Client: The target is a bacterial HEPN domain-containing protein.

Target sequence: MAGRMNTYAEFAENDYKFFRQSYDSGNKGSALAALGQSICERYLKHIISECAHPENESEAVSKESVLRTHSLRRLMRYISGDMGIDIPDETESALDRIDGFYFTTRYPGDDSFIPTERDIDRADKAVHLCRDFVFQTMSEIEQK

Starting minibinder sequence: MSIAYSMLESILAILEVLEDVREDLEEHPGPGGPELLREWDALIAEYRQYAEKYQRLIDEYERR

In silico complex, binder last:
Amino acid sequence: MAGRMNTYAEFAENDYKFFRQSYDSGNKGSALAALGQSICERYLKHIISECAHPENESEAVSKESVLRTHSLRRLMRYISGDMGIDIPDETESALDRIDGFYFTTRYPGDDSFIPTERDIDRADKAVHLCRDFVFQTMSEIEQK
Amino acid sequence: MSIAYSMLESILAILEVLEDVREDLEEHPGPGGPELLREWDALIAEYRQYAEKYQRLIDEYERR
């Protein structure tokens, strides 16, 4: 029977533990780049799913649409623009650098590439920064 | 109910990524290789169960 994970952050935390095990032990296979982006997507989607409160049908459709994206840039734009939540510059830059890694070795095409070890290191940095940003943001929202 | 649709899509997407990471680990074992593979197999199996859970919830909703 499946466990009790119900939120994007709970799934992101679970994947983060496995990312840590692989990365920290030196298993930096190219698919880890896609995992790193996927973790960041879920962390950002957690803010949106828990804290965006649509007031009409158009806003509800927009929220549903953004929760289905694999674009970190689109997720960040929704958080900073539609929700008015500031993203630290370092975090935004790190996420921008790995945006698109979901599509790397999984989907051959014009946008595909084989991630290098340096790309995996960028994914690791982005995962750390994204996780810290999301926990800090949720803590601040809960204090209000 | 809309969260169930997006969550199922997220779980199905991550399952494909987890299978790719497992393949990488199998082809290029590092320190702790066999144990890591077992842990990744367990993770993948767990996420398949979550996908089944959300699919059942969606199916029940759509029958009403």

Consultant: All structures and binding effects here are computed predictions, not measurements.

Client: What do the binder mutations I14A, Q49E and Y50W do in the first round?

Consultant: Predicted binding is weaker, so the starting design remains the baseline. Ala14 only grazes the target where Ile14 rests against its Leu35 and Arg42, and Glu49 leaves target Ala2. Trp50 still covers target Met5 and Phe11 but lacks the tyrosine hydroxyl, and the hydrogen bonds to the target backbone at Gly3, Arg4 and Met5 disappear.

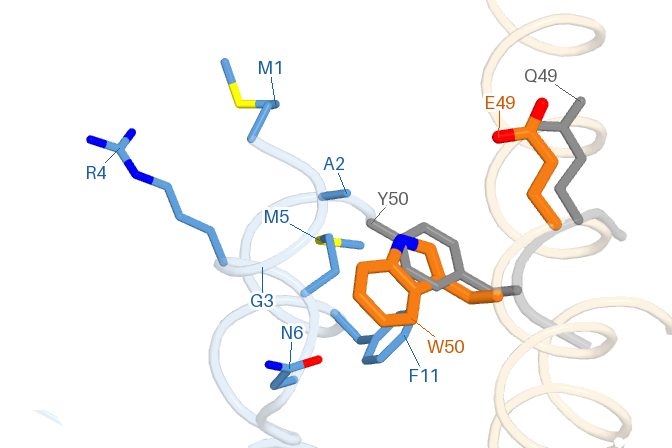
Y50W and Q49E near target Ala2, Met5 and Phe11, with old side chains gray, new ones orange and target residues blue. Here and below, any dashes link polar atoms that lie close in one sampled model; the text follows the consensus of the predictions, so the two can differ.

Client: What about I14L, L25N and E39L?

Consultant: They are predicted to diminish binding sharply and are dropped. Leu14 meets target Ser38 instead of Leu35 and Arg42, while Asn25 gives up target Asn27. Leu39 lies against target Phe18, but a hydrocarbon side chain cannot replace the glutamate's hydrogen bond to target Gln21.

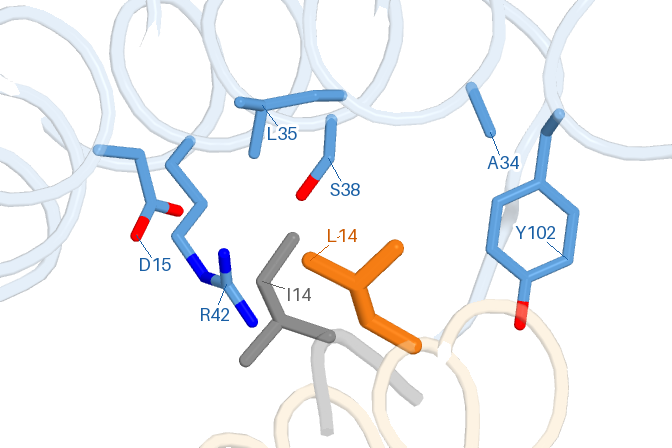
I14L beside target Leu35, Ser38 and Arg42.

Client: How do S6G, I11Y and K53I fare?

Consultant: Predicted binding is far weaker, with no reliable placement of the binder. In the baseline, which stays, Ser6 and Lys53 hydrogen-bond to target Tyr8 and Asn6, and Ile11 touches target Phe11. Losing those polar groups, crowding Phe11 or loosening the first helix with glycine could each contribute.

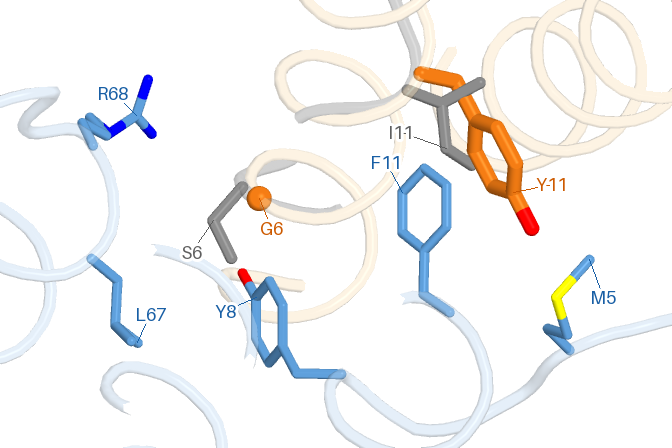
I11Y and S6G with target Tyr8, Phe11 and Leu67.

Client: And L25M, P31Q and L43P?

Consultant: These are predicted to be highly deleterious and are discarded. The modelled complex is too uncertain to read contacts from. Binder Leu43 normally sits in the second helix against target Phe18, so a helix-breaking proline is a plausible cause, though the other mutations, both near target Asn27, may share the blame.

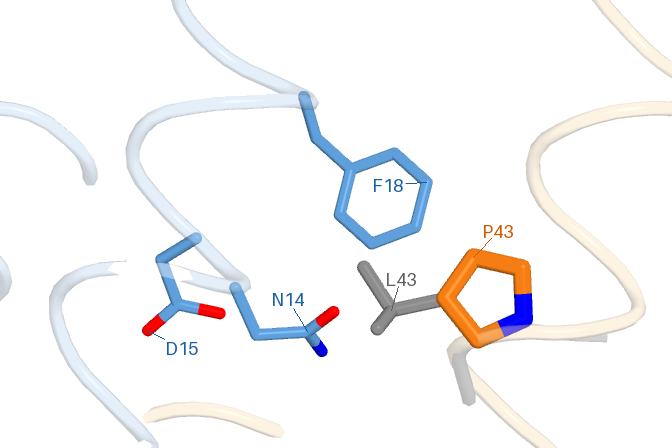
L43P near target Asn14, Asp15 and Phe18.

Client: What happens with L18I and E46S?

Consultant: Predicted binding is stronger, and this becomes the baseline. The mutated sites explain little: Ile18 skims target Leu35 as leucine does, and Ser46 loses faint contacts with target Met5 and Asn14. Elsewhere, binder Trp40 trades target Leu35 for a hydrogen bond to target Gln21, and binder Tyr54 reaches target Phe11, so the benefit may be indirect.

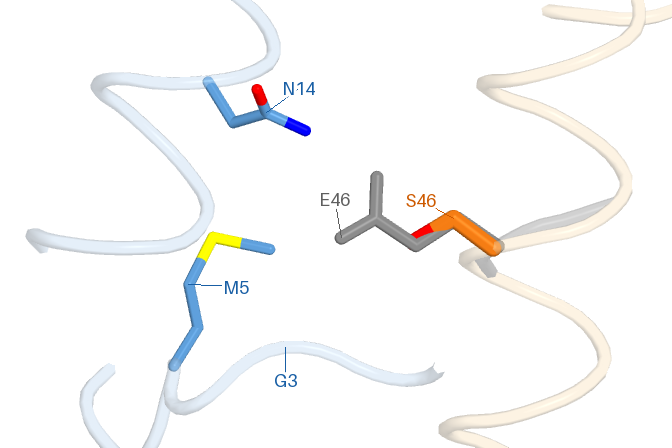
E46S near target Gly3, Met5 and Asn14.

Client: On that baseline, what do V17I, Q49E and Y50W give?

Consultant: They are predicted to diminish binding and are not kept. Ile17 retains target Ala34, Leu35 and Tyr102 but loses Arg106, and Glu49 has no lasting contact. Trp50 forfeits the hydrogen bonds to the target backbone, while nearby binder Tyr47 loses its own to target Asn14 and the Phe11 backbone.

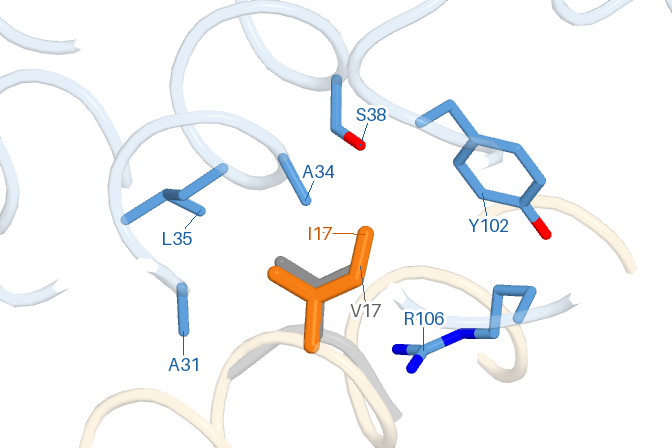
V17I among target Ala34, Leu35, Tyr102 and Arg106.

Client: How about D20A, W40F and Q49E?

Consultant: This set is predicted to boost binding, and all three join the baseline. Ala20 surrenders a salt bridge to target Arg106, the smaller Phe40 keeps target Phe18 without bonding to Gln21, and Glu49 makes no stable contact. Meanwhile, binder Ile14 gains target Asp15 and Ser38, and the binder's Gly30 backbone bonds to target Asn27. The binder may settle more snugly, but no single mutation can be credited.

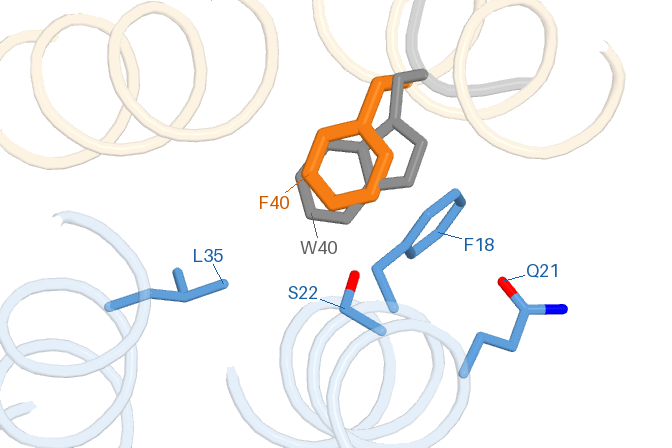
W40F beside target Phe18, Gln21 and Ser22.

Client: What if V17I and Y50W are added now?

Consultant: Predicted binding is weaker, so the baseline holds. Ile17 touches the same target residues as valine, gaining no partner from its extra carbon. Trp50 again loses the hydrogen bonds to the target backbone, and binder Ile14 slips away from target Asp15 and Leu35.

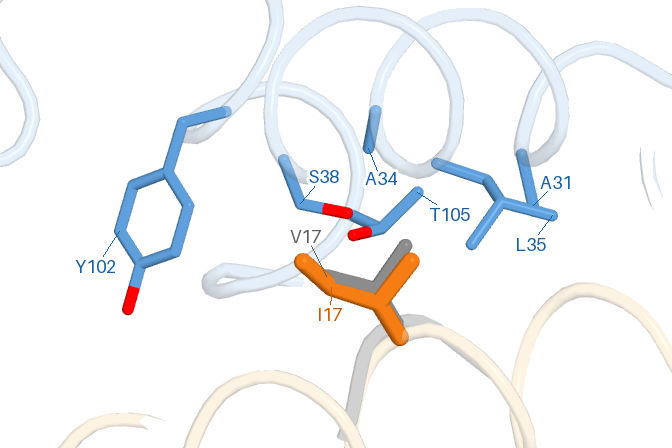
V17I with target Ala34, Leu35 and Tyr102.

Client: What comes of I14L, L36F and E39R?

Consultant: They are predicted to be strongly deleterious and are left out. Leu14 loses target Leu35 and Ser38, suggesting that branching matters even at equal size. Phe36 loses target Asn27, as does the backbone of Pro31 in the binder's loop. Arg39 preserves the contacts with target Phe18 and Gln21 despite its reversed charge.

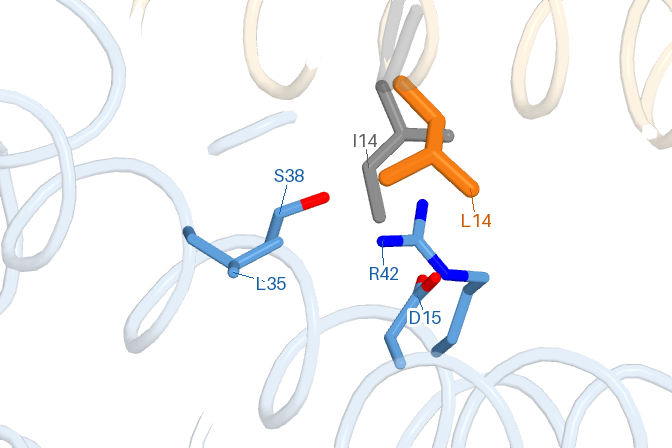
I14L among target Asp15, Leu35, Ser38 and Arg42.

Client: And a round with S2T, I14A and Y50W?

Consultant: Predicted binding is about the same, and the baseline stays. Ala14 thins the contact around target Arg42, and Trp50 sheds its hydrogen bonds. However, Thr2 sits more firmly against target Glu64, and binder Tyr54 bonds to the backbone of target Met5, which may compensate.

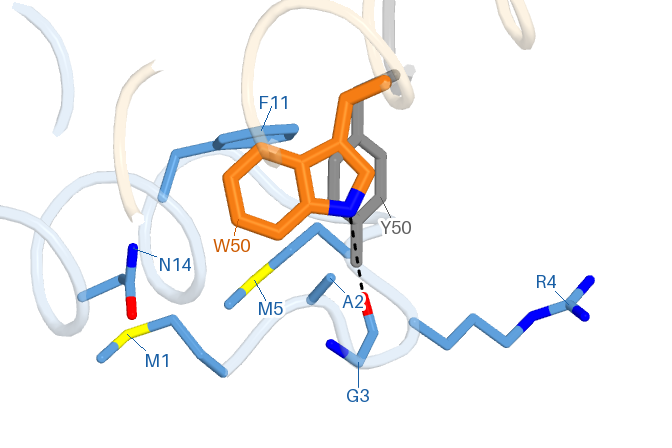
Y50W near target Gly3, Arg4, Met5 and Phe11.

Client: What do I3V, S10N and A13M do?

Consultant: Predicted binding is much weaker, so none is kept. Val3 has no persistent contact, but Asn10 gains hydrogen bonds to target Lys45 and the Leu67 backbone, and Met13 reaches target His70 as well as Tyr102. Neighbouring binder Ile14 loses target Asp15, Leu35 and Ser38. The larger side chains may prop the first helix out of its seat.

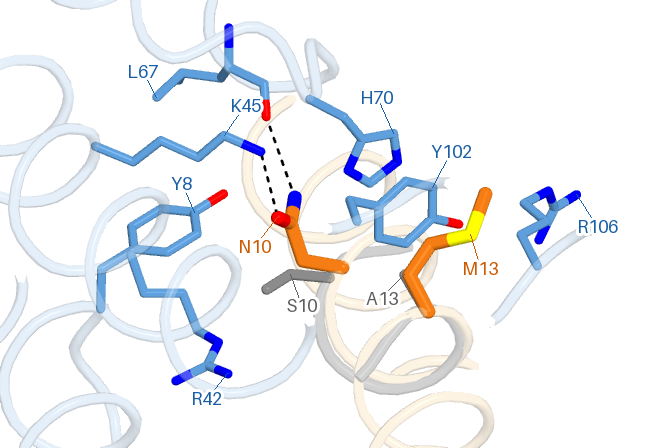
S10N and A13M near target Lys45, Leu67, His70 and Tyr102.

Client: How does I14A fare alongside G32N?

Consultant: The pair is predicted to be neutral and is not adopted. Ala14 loses target Leu35 and only brushes Asp15, Ser38 and Arg42, while Asn32 in the loop grazes target Ser25. Binder Ser6 gains target Leu67. A small residue at position 14 thus seems tolerable, although the contacts do not clearly explain why.

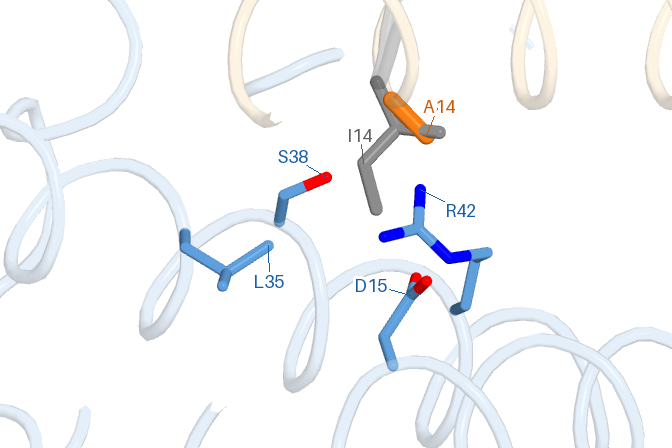
I14A beside target Asp15, Leu35, Ser38 and Arg42.

Client: What about I3T, D24P and L25M?

Consultant: These are predicted to diminish binding, leaving the baseline in place. Binder Asp24 hydrogen-bonds to the backbone of target Ser30 and Ala31, at the start of a helix where exposed amide groups suit an acceptor. Proline's side chain offers none, and that contact vanishes. Met25 also loosens against target Asn27, while Thr3 remains peripheral.

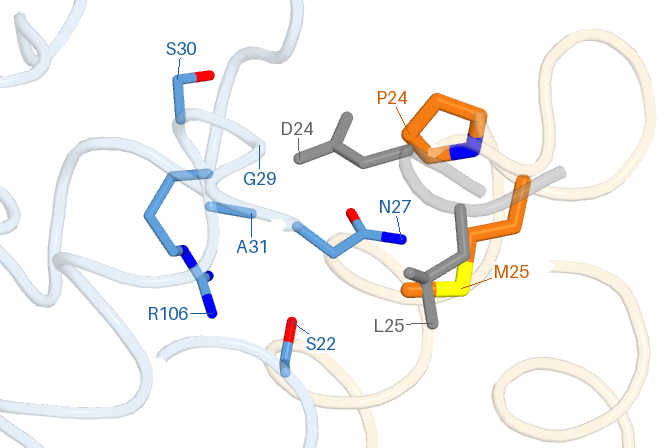
D24P and L25M near target Asn27, Gly29, Ser30 and Ala31.

Client: What is the effect of S6A, P29A and L36F?

Consultant: Predicted binding is far weaker, and the set is dropped. Ala6 touches target Leu67 but lacks the hydroxyl that bonds to target Tyr8, and Ala29 has no regular partner. Phe36 exchanges target Asn27 for Phe18, and the binder's Gly30 and Pro31 backbones lose their bonds to Asn27. Both rounds with L36F disturb this loop contact, perhaps through the ring's bulk.

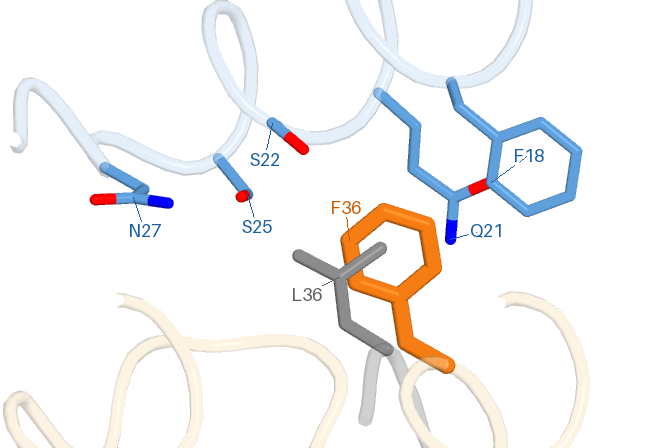
L36F beside target Phe18, Gln21, Ser22 and Asn27.

Client: And Y5H, I14V and E39F?

Consultant: The combination is predicted to be deleterious and is not carried forward. His5 loses a faint contact with target Arg68. The shorter Val14 keeps only target Arg42, and Phe39 lies against target Phe18 and Gln21 with no hydrogen bond. Binder Val21 also parts from target Leu32 and Leu35, reducing hydrophobic contact.

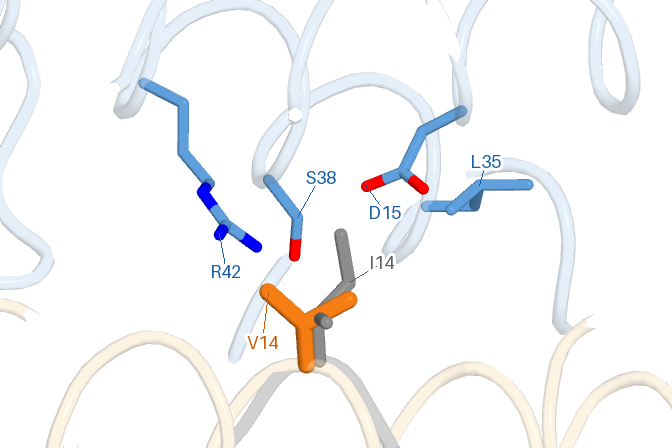
I14V with target Asp15, Leu35, Ser38 and Arg42.

Client: How do D41S and Y50W turn out?

Consultant: Predicted binding is weaker, so the baseline stands. Position 41 has no stable target contact either way, which points toward Trp50, though serine could also destabilize the helix. Trp50 bonds to the backbone of target Gly3 but not Arg4 or Met5, and binder Tyr47 loses its bonds to target Phe11 and Asn14.

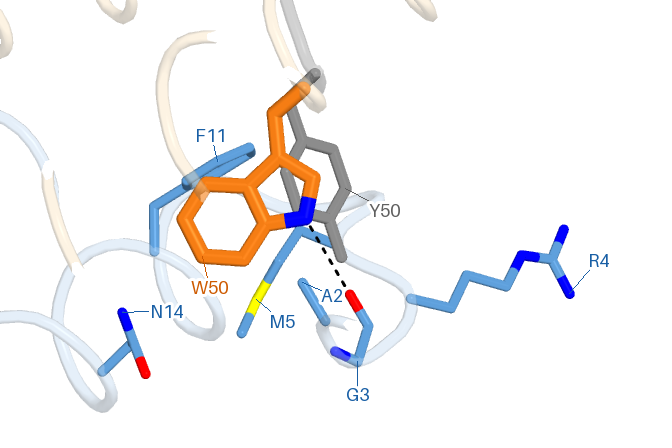
Y50W beside target Gly3, Met5, Phe11 and Asn14.

Client: What do I3L, E9L and D24Q give?

Consultant: They are predicted to leave binding essentially unchanged, and the baseline is retained. Leu3 stays marginal, and Leu9 still leans on target Arg68 without the salt bridge. Gln24 keeps the bonds to the backbone of target Ser30 and Ala31, suggesting that an uncharged acceptor can serve there.

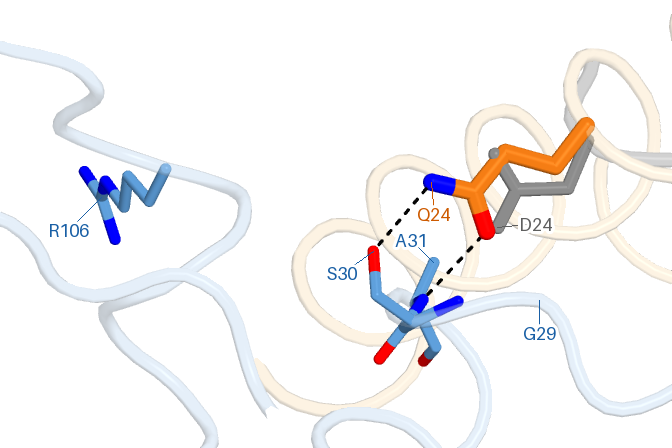
D24Q near target Gly29, Ser30 and Ala31.

Client: Which design is best overall?

Consultant: The one from round seven, carrying L18I, D20A, W40F, E46S and Q49E. Its predicted binding is far stronger than the starting design's, and its interface is modelled with confidence.

Final sequence: MSIAYSMLESILAILEVIEAVREDLEEHPGPGGPELLREFDALIASYREYAEKYQRLIDEYERR

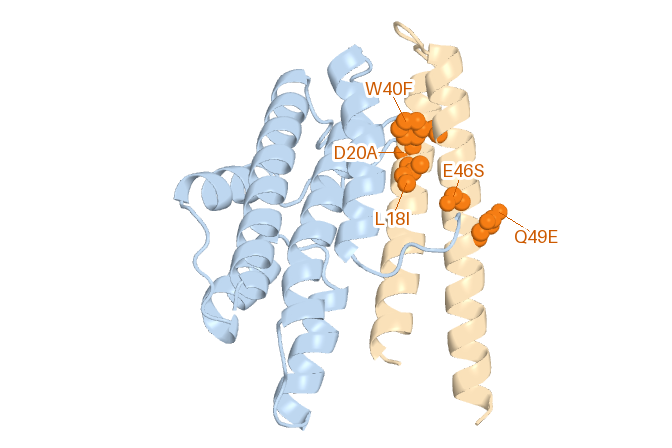
The final complex, with the target pale blue, the binder pale orange and side chains that differ from the start as orange spheres.

Client: What does this target want from a binder?

Consultant: The predictions favor a hydrophobic face on the first helix: Met7 and Ile11 against target Phe11, and Ile14, Val17 and Val21 around target Leu35. They also favor a hydrogen-bond acceptor at binder position 24, and Leu36 beside a loop whose backbone reaches target Asn27. On the second helix, Phe40 and Leu43 cover target Phe18, and Glu39 bonds to target Gln21. Binder Tyr47 and Tyr50 combine ring contact on target Phe11 with hydrogen bonds, to target Asn14 and Asp15 and to the target's N-terminal backbone, respectively. The salt bridges to target Arg68 and Arg106 appear dispensable.

Because the mutations come in groups, the cautions are inferences. The predictions disfavor proline or glycine in the binder's helices, enlarging positions 10 and 13 together, phenylalanine at 36, and leucine or valine at 14, although alanine there can be tolerated. Designs with Trp50 are at best neutral in predicted binding, so tyrosine remains the favored choice.